An antibody Fv against a DUF4237 domain-containing protein

We began with an antibody Fv whose loops sat against a DUF4237 domain-containing protein from Eubacteriales, or possibly one domain of that protein.

Target: MIDDVAAFENTAAQNAVEINLPEDALIVRDTKYLDESGHVDYPKYAPDNGFVAGTKHIETLDVGALIDRYGGPGGDFTAPKGTPYKMRSLPYYKNQNVYHVYRVIKPIENVEAGRIAPAFGERGGGIQYRLPTNIKELIENGYLEEVIK

Starting design: VH: DVQLQESGPSLVKPSQTLSLTCSVTGDSITSDAWSWIRKFPGNRLEYMGYVDDDGDAGYNPSLKSRISITRDTSKNQYYLDLNSVTTEDTATYYCANFELDYWGQGTLVTVSA VL: DIVLTQSPATLSVTPGNSVSLSCRASQSVSIFLHWYQQKSHESPRLLIKFATQSVSGIPSRFSGSGSGTDFTLSINSVETEDFGMYFCQQTYTEIGTFGGGTKLEIK

The predicted pose of the binder on its target:
Amino acid sequence: MIDDVAAFENTAAQNAVEINLPEDALIVRDTKYLDESGHVDYPKYAPDNGFVAGTKHIETLDVGALIDRYGGPGGDFTAPKGTPYKMRSLPYYKNQNVYHVYRVIKPIENVEAGRIAPAFGERGGGIQYRLPTNIKELIENGYLEEVIK
Amino acid sequence: DVQLQESGPSLVKPSQTLSLTCSVTGDSITSDAWSWIRKFPGNRLEYMGYVDDDGDAGYNPSLKSRISITRDTSKNQYYLDLNSVTTEDTATYYCANFELDYWGQGTLVTVSA
Amino acid sequence: DIVLTQSPATLSVTPGNSVSLSCRASQSVSIFLHWYQQKSHESPRLLIKFATQSVSGIPSRFSGSGSGTDFTLSINSVETEDFGMYFCQQTYTEIGTFGGGTKLEIK
């Protein structure tokens, strides 16, 4: 749910009609989701990192699991591969240029898992995994590999 | 507080389209996603699909070419259309909310020549 | 496709005794497994959600355990009103699937 891709300073941009934005830009669907500093107000709109109360738990992702993400490698939120975009409760327009699929190649312990709550005008209902560290570090340390398509 | 009620024909001929309506009371259909489930003779349950709060649908892949789930927010109803039925589509059809904690009473649909 | 295998298919029990019903998934569904009861001529009724969580209005003799691939519904001191069909359902995938059911009947 929480995304740290390079959309943080895009506070004046309101919609996808703004030309000149990078292909990987994350554009919020409604500027009301931004705080006074222009960042997504996750504490207000998606408390507890967007987990449905009572469903958050710790689990291990086993070798061979496939997870995906709409966001950069500096983030740690993922979902089971193929989770519909609307079920992720993300505040942004869908941007396929930041869509990535990963395979677990060494067991990842201490993963927070749970049901995604409604947020940002989306129903949620998917499952999210909050990894114990970001994607980049997990790839560098041999826990994840990116799947080409 | 939420109540669901299925309605539609109890008998459909092979190759026809089975069309069912679910009427929802006690809540707006725009506040949740809504499911269709069926139970075959022999007590096997099958999740058929859902329509979400924006009117988008998700379908069981085994039915994808034949199924349509739609809604009418002004009537607070959602619908199942299943094309090209065969006798193997004979089942009790249930509507339910997405979380499956509210169910309709079910309606038996027999597909017979 | 995630297949849920319930066993036994039929379980005969004398009221007052305790039973356990099994649901096994063909791959991990984490905690996203739910249990339903369906009595004759009734709609299914949610008993346990997210593998272990109680549901309001359900007698405390029903409890769930397990995660991943192996799940159990336990009924402590079965009552005559408990006879009927029991189904597990996974919601790990967008389109959830049901197990084949266990019939609980009087011995």

The prefixes H: and L: mark the binder's heavy and light chains, numbered sequentially rather than by an antibody scheme. Unprefixed residues belong to the target. All structures and binding effects here were computed, and experiments would be needed to confirm them.

The heavy chain faced basic residues. H:D54 and H:D56 formed salt bridges with K86, while H:A33 and H:D53 rested against R123. In the first light-chain loop, L:S30 hydrogen-bonded to H57 and E59, L:I31 touched T55 and H57, and L:F32 lay against H57, G114, R115 and I127. In the second, L:F50 met T55 and L:Q53 bonded to the G54 backbone. In the third, L:T91 hydrogen-bonded to R115, L:Y92 covered P80 and I127 while bonding to Y129, and L:E94 leaned on P84 and M87.

Each mutant was built on, and compared with, the best design so far, which we called the template.

1. The H:L100F + L:Y92R mutant had lower predicted affinity than the template. Position H:100, in CDR-H3, made no lasting contact as leucine or phenylalanine. At L:92, arginine gave up the tyrosine's contacts with P80, I127 and Y129, and in a different pose it formed a salt bridge with E59 and bonded to the T60 backbone. These polar contacts may have been a poor trade for a ring on a hydrophobic patch, although the paired substitution left the blame uncertain.

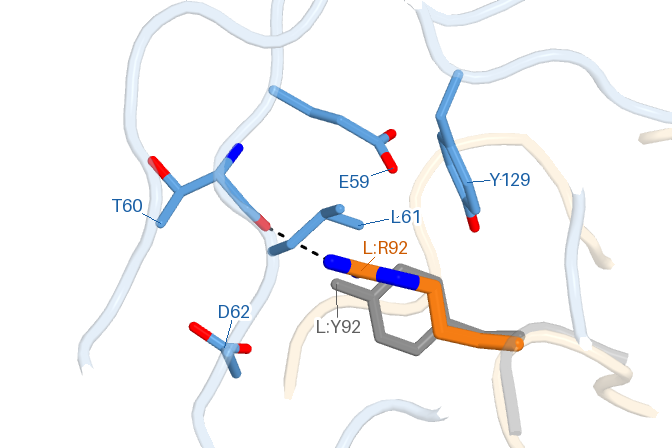
L:Y92R near E59, T60 and Y129, with the old binder laid onto the new pose, the old side chain in gray, the new one in orange and target residues in blue. Each close-up shows one of several predicted models, with close polar atoms joined by dashes; the text goes by what most predictions agree on, which may be fewer bonds.

2. Binding-wise, L:E94Y was severely impaired in the prediction. The glutamate in CDR-L3 had rested against P84 and M87, and with tyrosine the complex could not be modelled reliably. An aromatic ring might have seemed suited to proline and methionine, but perhaps it was too bulky here, or the negative charge mattered.

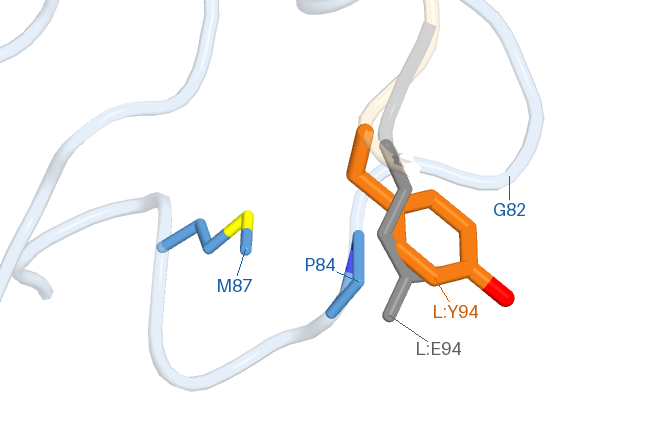
L:E94Y with target residues G82, P84 and M87.

3. In silico, the affinity of H:D56G declined relative to the template. The aspartate's salt bridge to K86 disappeared, leaving glycine only grazing the lysine, and a new contact between H:Y50 and M87 did not compensate. Removing an acid beside K86 could have been costly, as could the flexibility that glycine brought to CDR-H2.

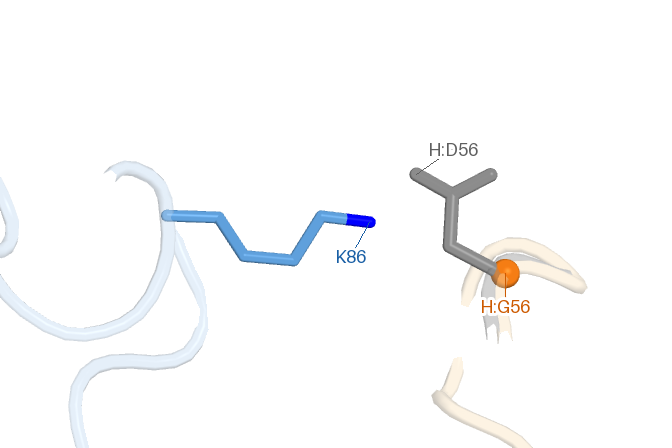
H:D56G with target residue K86.

4. For L:F32E + L:Q53N, predicted affinity was far below the template's. The phenylalanine had lain against H57, G114, R115 and I127, and the glutamine had reached the G54 backbone. The mutant had no dependable placement. Replacing a well-surrounded ring with a charge seemed the likelier problem, even with R115 nearby, but the shorter amide could also have contributed.

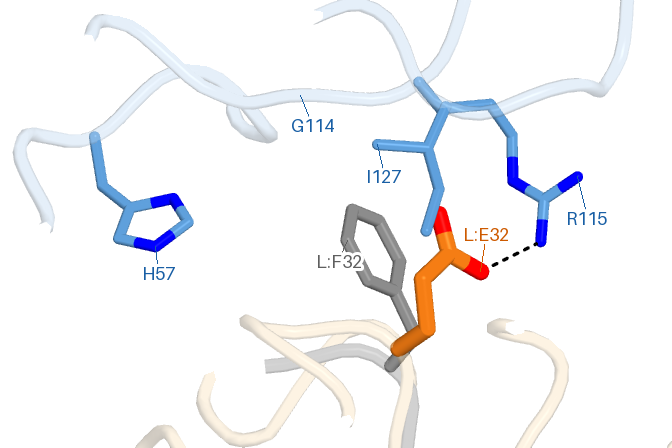
L:F32E with target residues H57, G114, R115 and I127.

5. Modelled binding was essentially unchanged for H:D56E + L:I31V, and we kept the template. Both substitutions were conservative, yet the pose differed. Glutamate did not maintain the salt bridge to K86, and valine did not keep the isoleucine's contacts with T55 and H57. The contacts did not explain the tie, but it suggested that the H:D56 bridge was not essential in every pose.

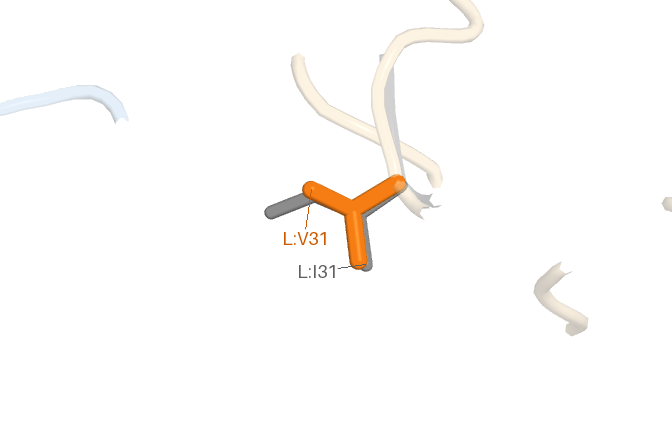
L:I31V with the old binder laid onto the new pose and no target residue close enough to be drawn.

6. In silico, the affinity of H:A33D + H:D54Y fell far below the template's. Alanine had touched R123, and the aspartate at H:54 had paired with K86. No trustworthy pose emerged for the mutant. An acid near an arginine looked reasonable, but burying it may have been costly, and the tyrosine both removed a charge and added bulk. We could not separate these effects.

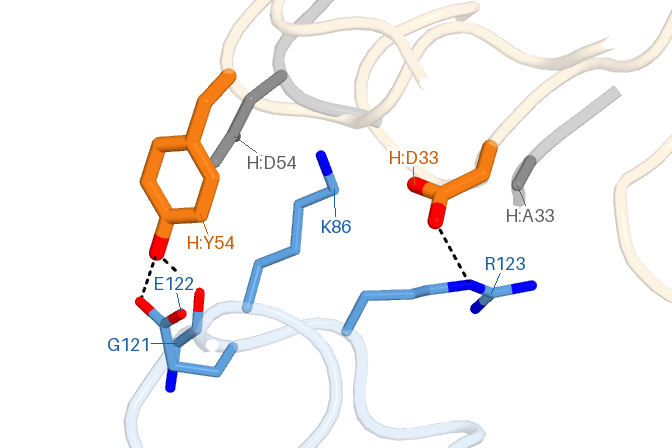
H:A33D + H:D54Y with target residues K86, G121, E122 and R123.

7. The H:D54K + L:T91V mutant had higher predicted affinity and became the template. Reversing the charge at H:54 changed its partner from K86 to a target loop, where the lysine formed a salt bridge with E122 and bonded to the G121 backbone. Valine at L:91 kept the backbone hydrogen bond to R115 but lacked the hydroxyl for the side-chain bond. H:Y50 settled against K86 and M87, while H:D56 lost its bridge to K86 and L:Y92 lost touch with I127. The lysine's new partners offered a plausible explanation, though it was not tested alone.

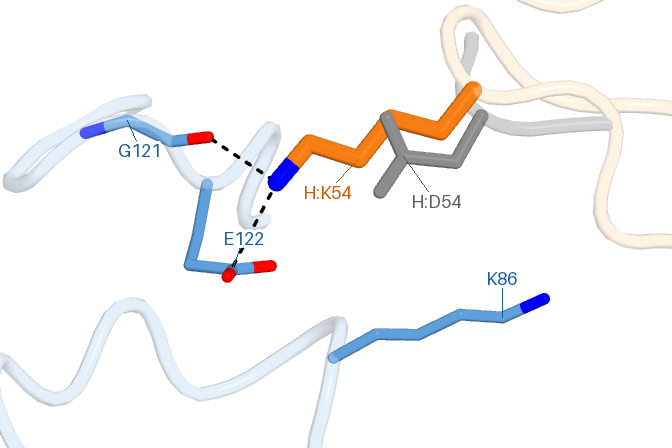
H:D54K with target residues K86, G121 and E122.

8. Binding-wise, H:K54E + L:S30N was predicted to be badly impaired. The pose shifted, and glutamate lay against K94 instead of engaging G121 and E122. Asparagine lost the serine's hydrogen bonds to H57 and E59 and merely brushed V52, A53 and T55. The salt bridge from H:D32 to R123 also went, as did the H:Y50 contacts with K86 and M87. Repulsion from E122 was conceivable, but aspartate had been tolerated at H:54, so losing the serine may have mattered as much.

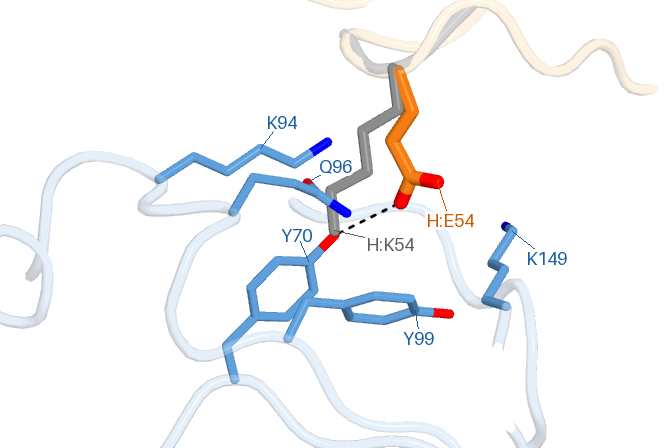
H:K54E near K94, Q96 and Y99, with the old binder laid onto the new pose.

9. In silico, the affinity of H:A33F improved over the template, and we carried it forward. Alanine in CDR-H1 had touched only R123, whereas phenylalanine reached M87 as well. H:E99 also gained salt bridges to R115 and R123. As a lone substitution, this one could take the credit. The ring probably filled spare room between methionine and arginine, both of which pair well with an aromatic face.

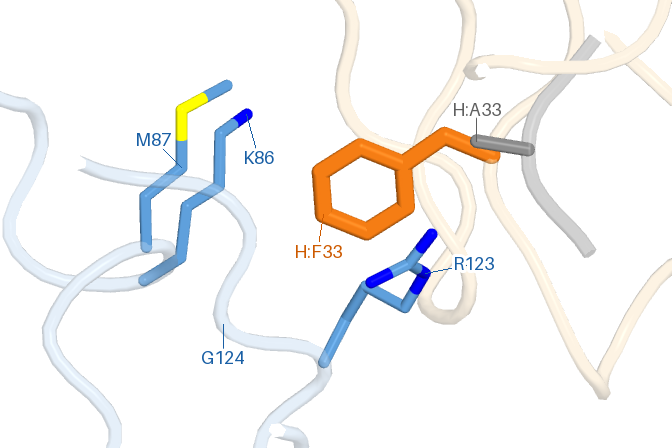
H:A33F with target residues K86, M87, R123 and G124.

10. Compared with the new template, H:D32L + L:I31L had much lower predicted affinity. The aspartate had formed a salt bridge with R123, and the isoleucine had rested on H57. The mutant could not be placed with confidence. Since leucine cannot pair with arginine's charge, H:32 was the stronger suspect, although altered branching at L:31 could have played a part.

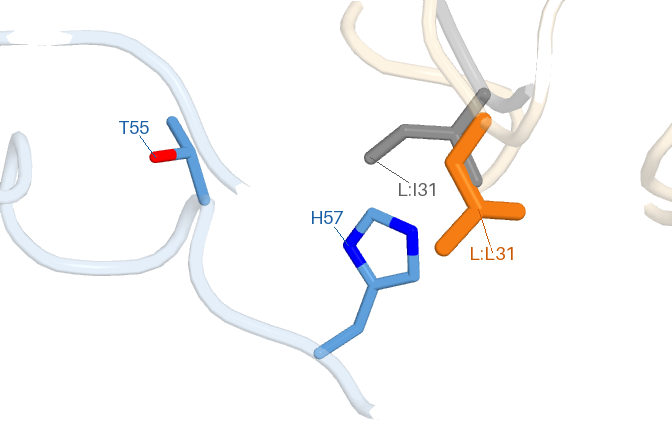
L:I31L with target residues T55 and H57.

11. Modelled binding improved with L:F50D + L:V91T, which became the template. Phenylalanine had lain against T55 and R115, and the smaller aspartate scarcely reached either. Restoring threonine at L:91 recovered the side-chain hydrogen bond to R115 alongside the backbone bond. Meanwhile, H:K54 lost its bond to G121 and H:E99 its bridge to R115. The hydroxyl may have helped, as may a negative charge in the arginine's vicinity, but neither was isolated.

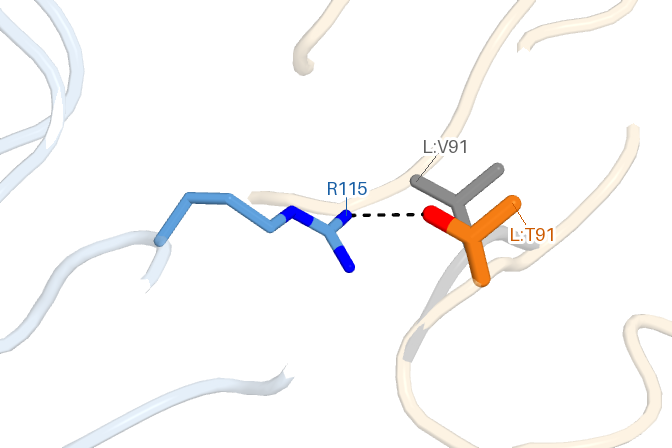
L:V91T with target residue R115.

12. In silico, the affinity of H:F98Y was on par with the template's, and the substitution was not kept. Either ring in CDR-H3 sat against M87, so the added hydroxyl seemed to offer little. H:K54 regained its bond to the G121 backbone without evident benefit.

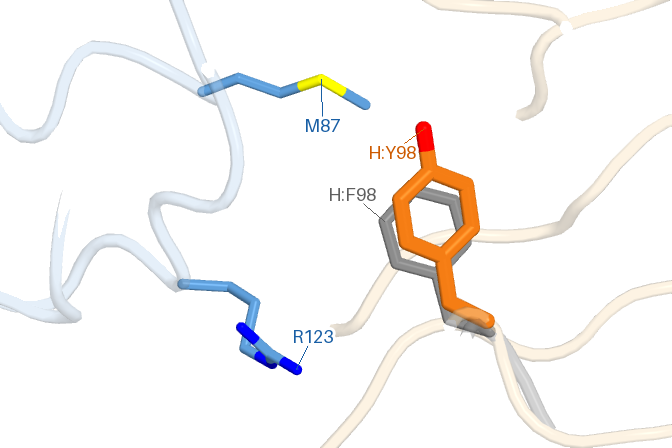
H:F98Y with target residues M87 and R123.

13. For H:D32F + L:S30A, predicted affinity was far lower than the template's. Phenylalanine removed the acid that had paired with R123, and alanine removed the hydroxyl that had bonded to H57 and E59. No reliable pose was found. Either loss could have been responsible, and both positions had already featured in mutants with steep predicted declines.

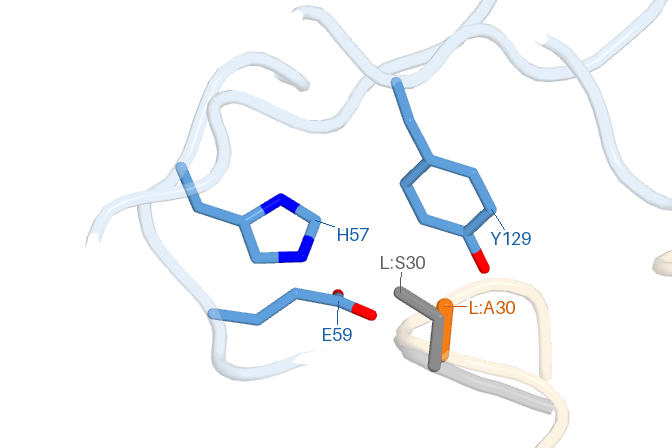
L:S30A near H57, E59 and Y129, with the mutant laid onto the earlier design's pose.

14. Binding-wise, L:S30G + L:D50W was heavily impaired in the prediction. Serine had bonded to H57 and E59, while aspartate had only skimmed T55 and R115, and the mutant's placement remained uncertain. Glycine again removed the hydroxyl. Tryptophan may also have crowded the interface, although the smaller phenylalanine ring had fitted there.

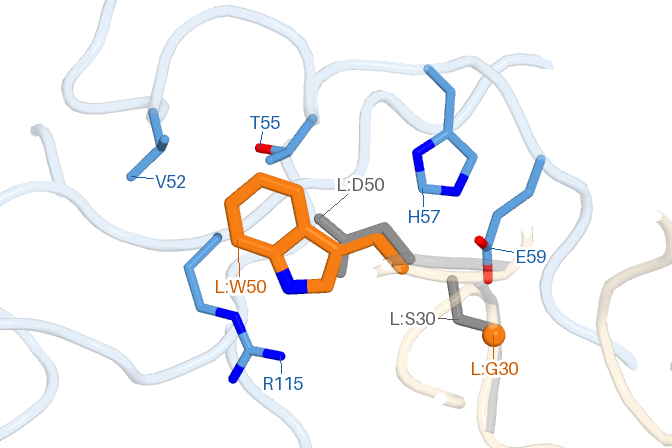
L:S30G + L:D50W near T55, H57, E59 and R115, with the mutant laid onto the earlier design's pose.

The best design was therefore mutant 11, carrying H:A33F + H:D54K + L:F50D, with L:T91 back as it began. Its predicted binding was far better than the starting design's, and its interface was modelled with confidence.

Final design: VH: DVQLQESGPSLVKPSQTLSLTCSVTGDSITSDFWSWIRKFPGNRLEYMGYVDDKGDAGYNPSLKSRISITRDTSKNQYYLDLNSVTTEDTATYYCANFELDYWGQGTLVTVSA VL: DIVLTQSPATLSVTPGNSVSLSCRASQSVSIFLHWYQQKSHESPRLLIKDATQSVSGIPSRFSGSGSGTDFTLSINSVETEDFGMYFCQQTYTEIGTFGGGTKLEIK

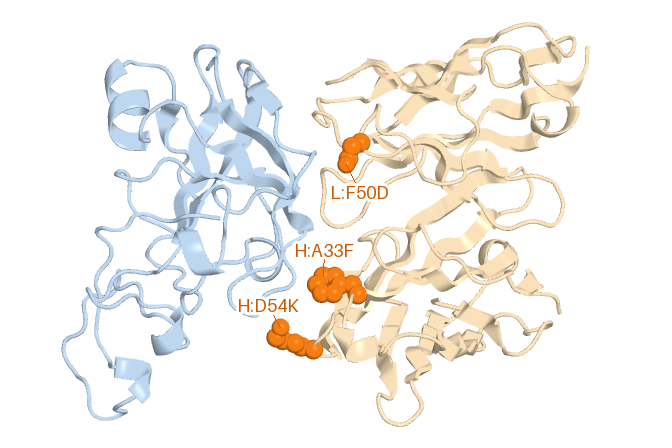
The whole final complex, with the target in pale blue, the binder in pale orange and side chains that differ from the start as orange spheres.

So what did this target want? On the heavy chain, the predictions favored aromatic rings around K86 and M87, supplied by H:F33, H:Y50 and H:F98, with tyrosine serving equally at H:98. Acids met the basic residues, H:D32 and H:E99 pairing with R123 and H:D52 with K86. Lysine at H:54 came with a predicted gain, though it was not among the final model's main contacts.

On the light chain, the predictions favored small hydroxyl side chains at L:S30, facing H57 and E59, and at L:T91, facing R115. Hydrophobic contact came from L:I31 against H57, L:F32 against H57, G114, R115 and I127, and L:Y92 against P80, I127 and Y129. Glutamate suited L:94 beside P84, and L:50 did not need a ring.

They argued against tyrosine at L:94 and glycine at H:56. Less firmly, because these changes came in pairs, they also argued against replacing L:S30, making H:D32 hydrophobic, or exchanging the rings at L:32 and L:92 for charges.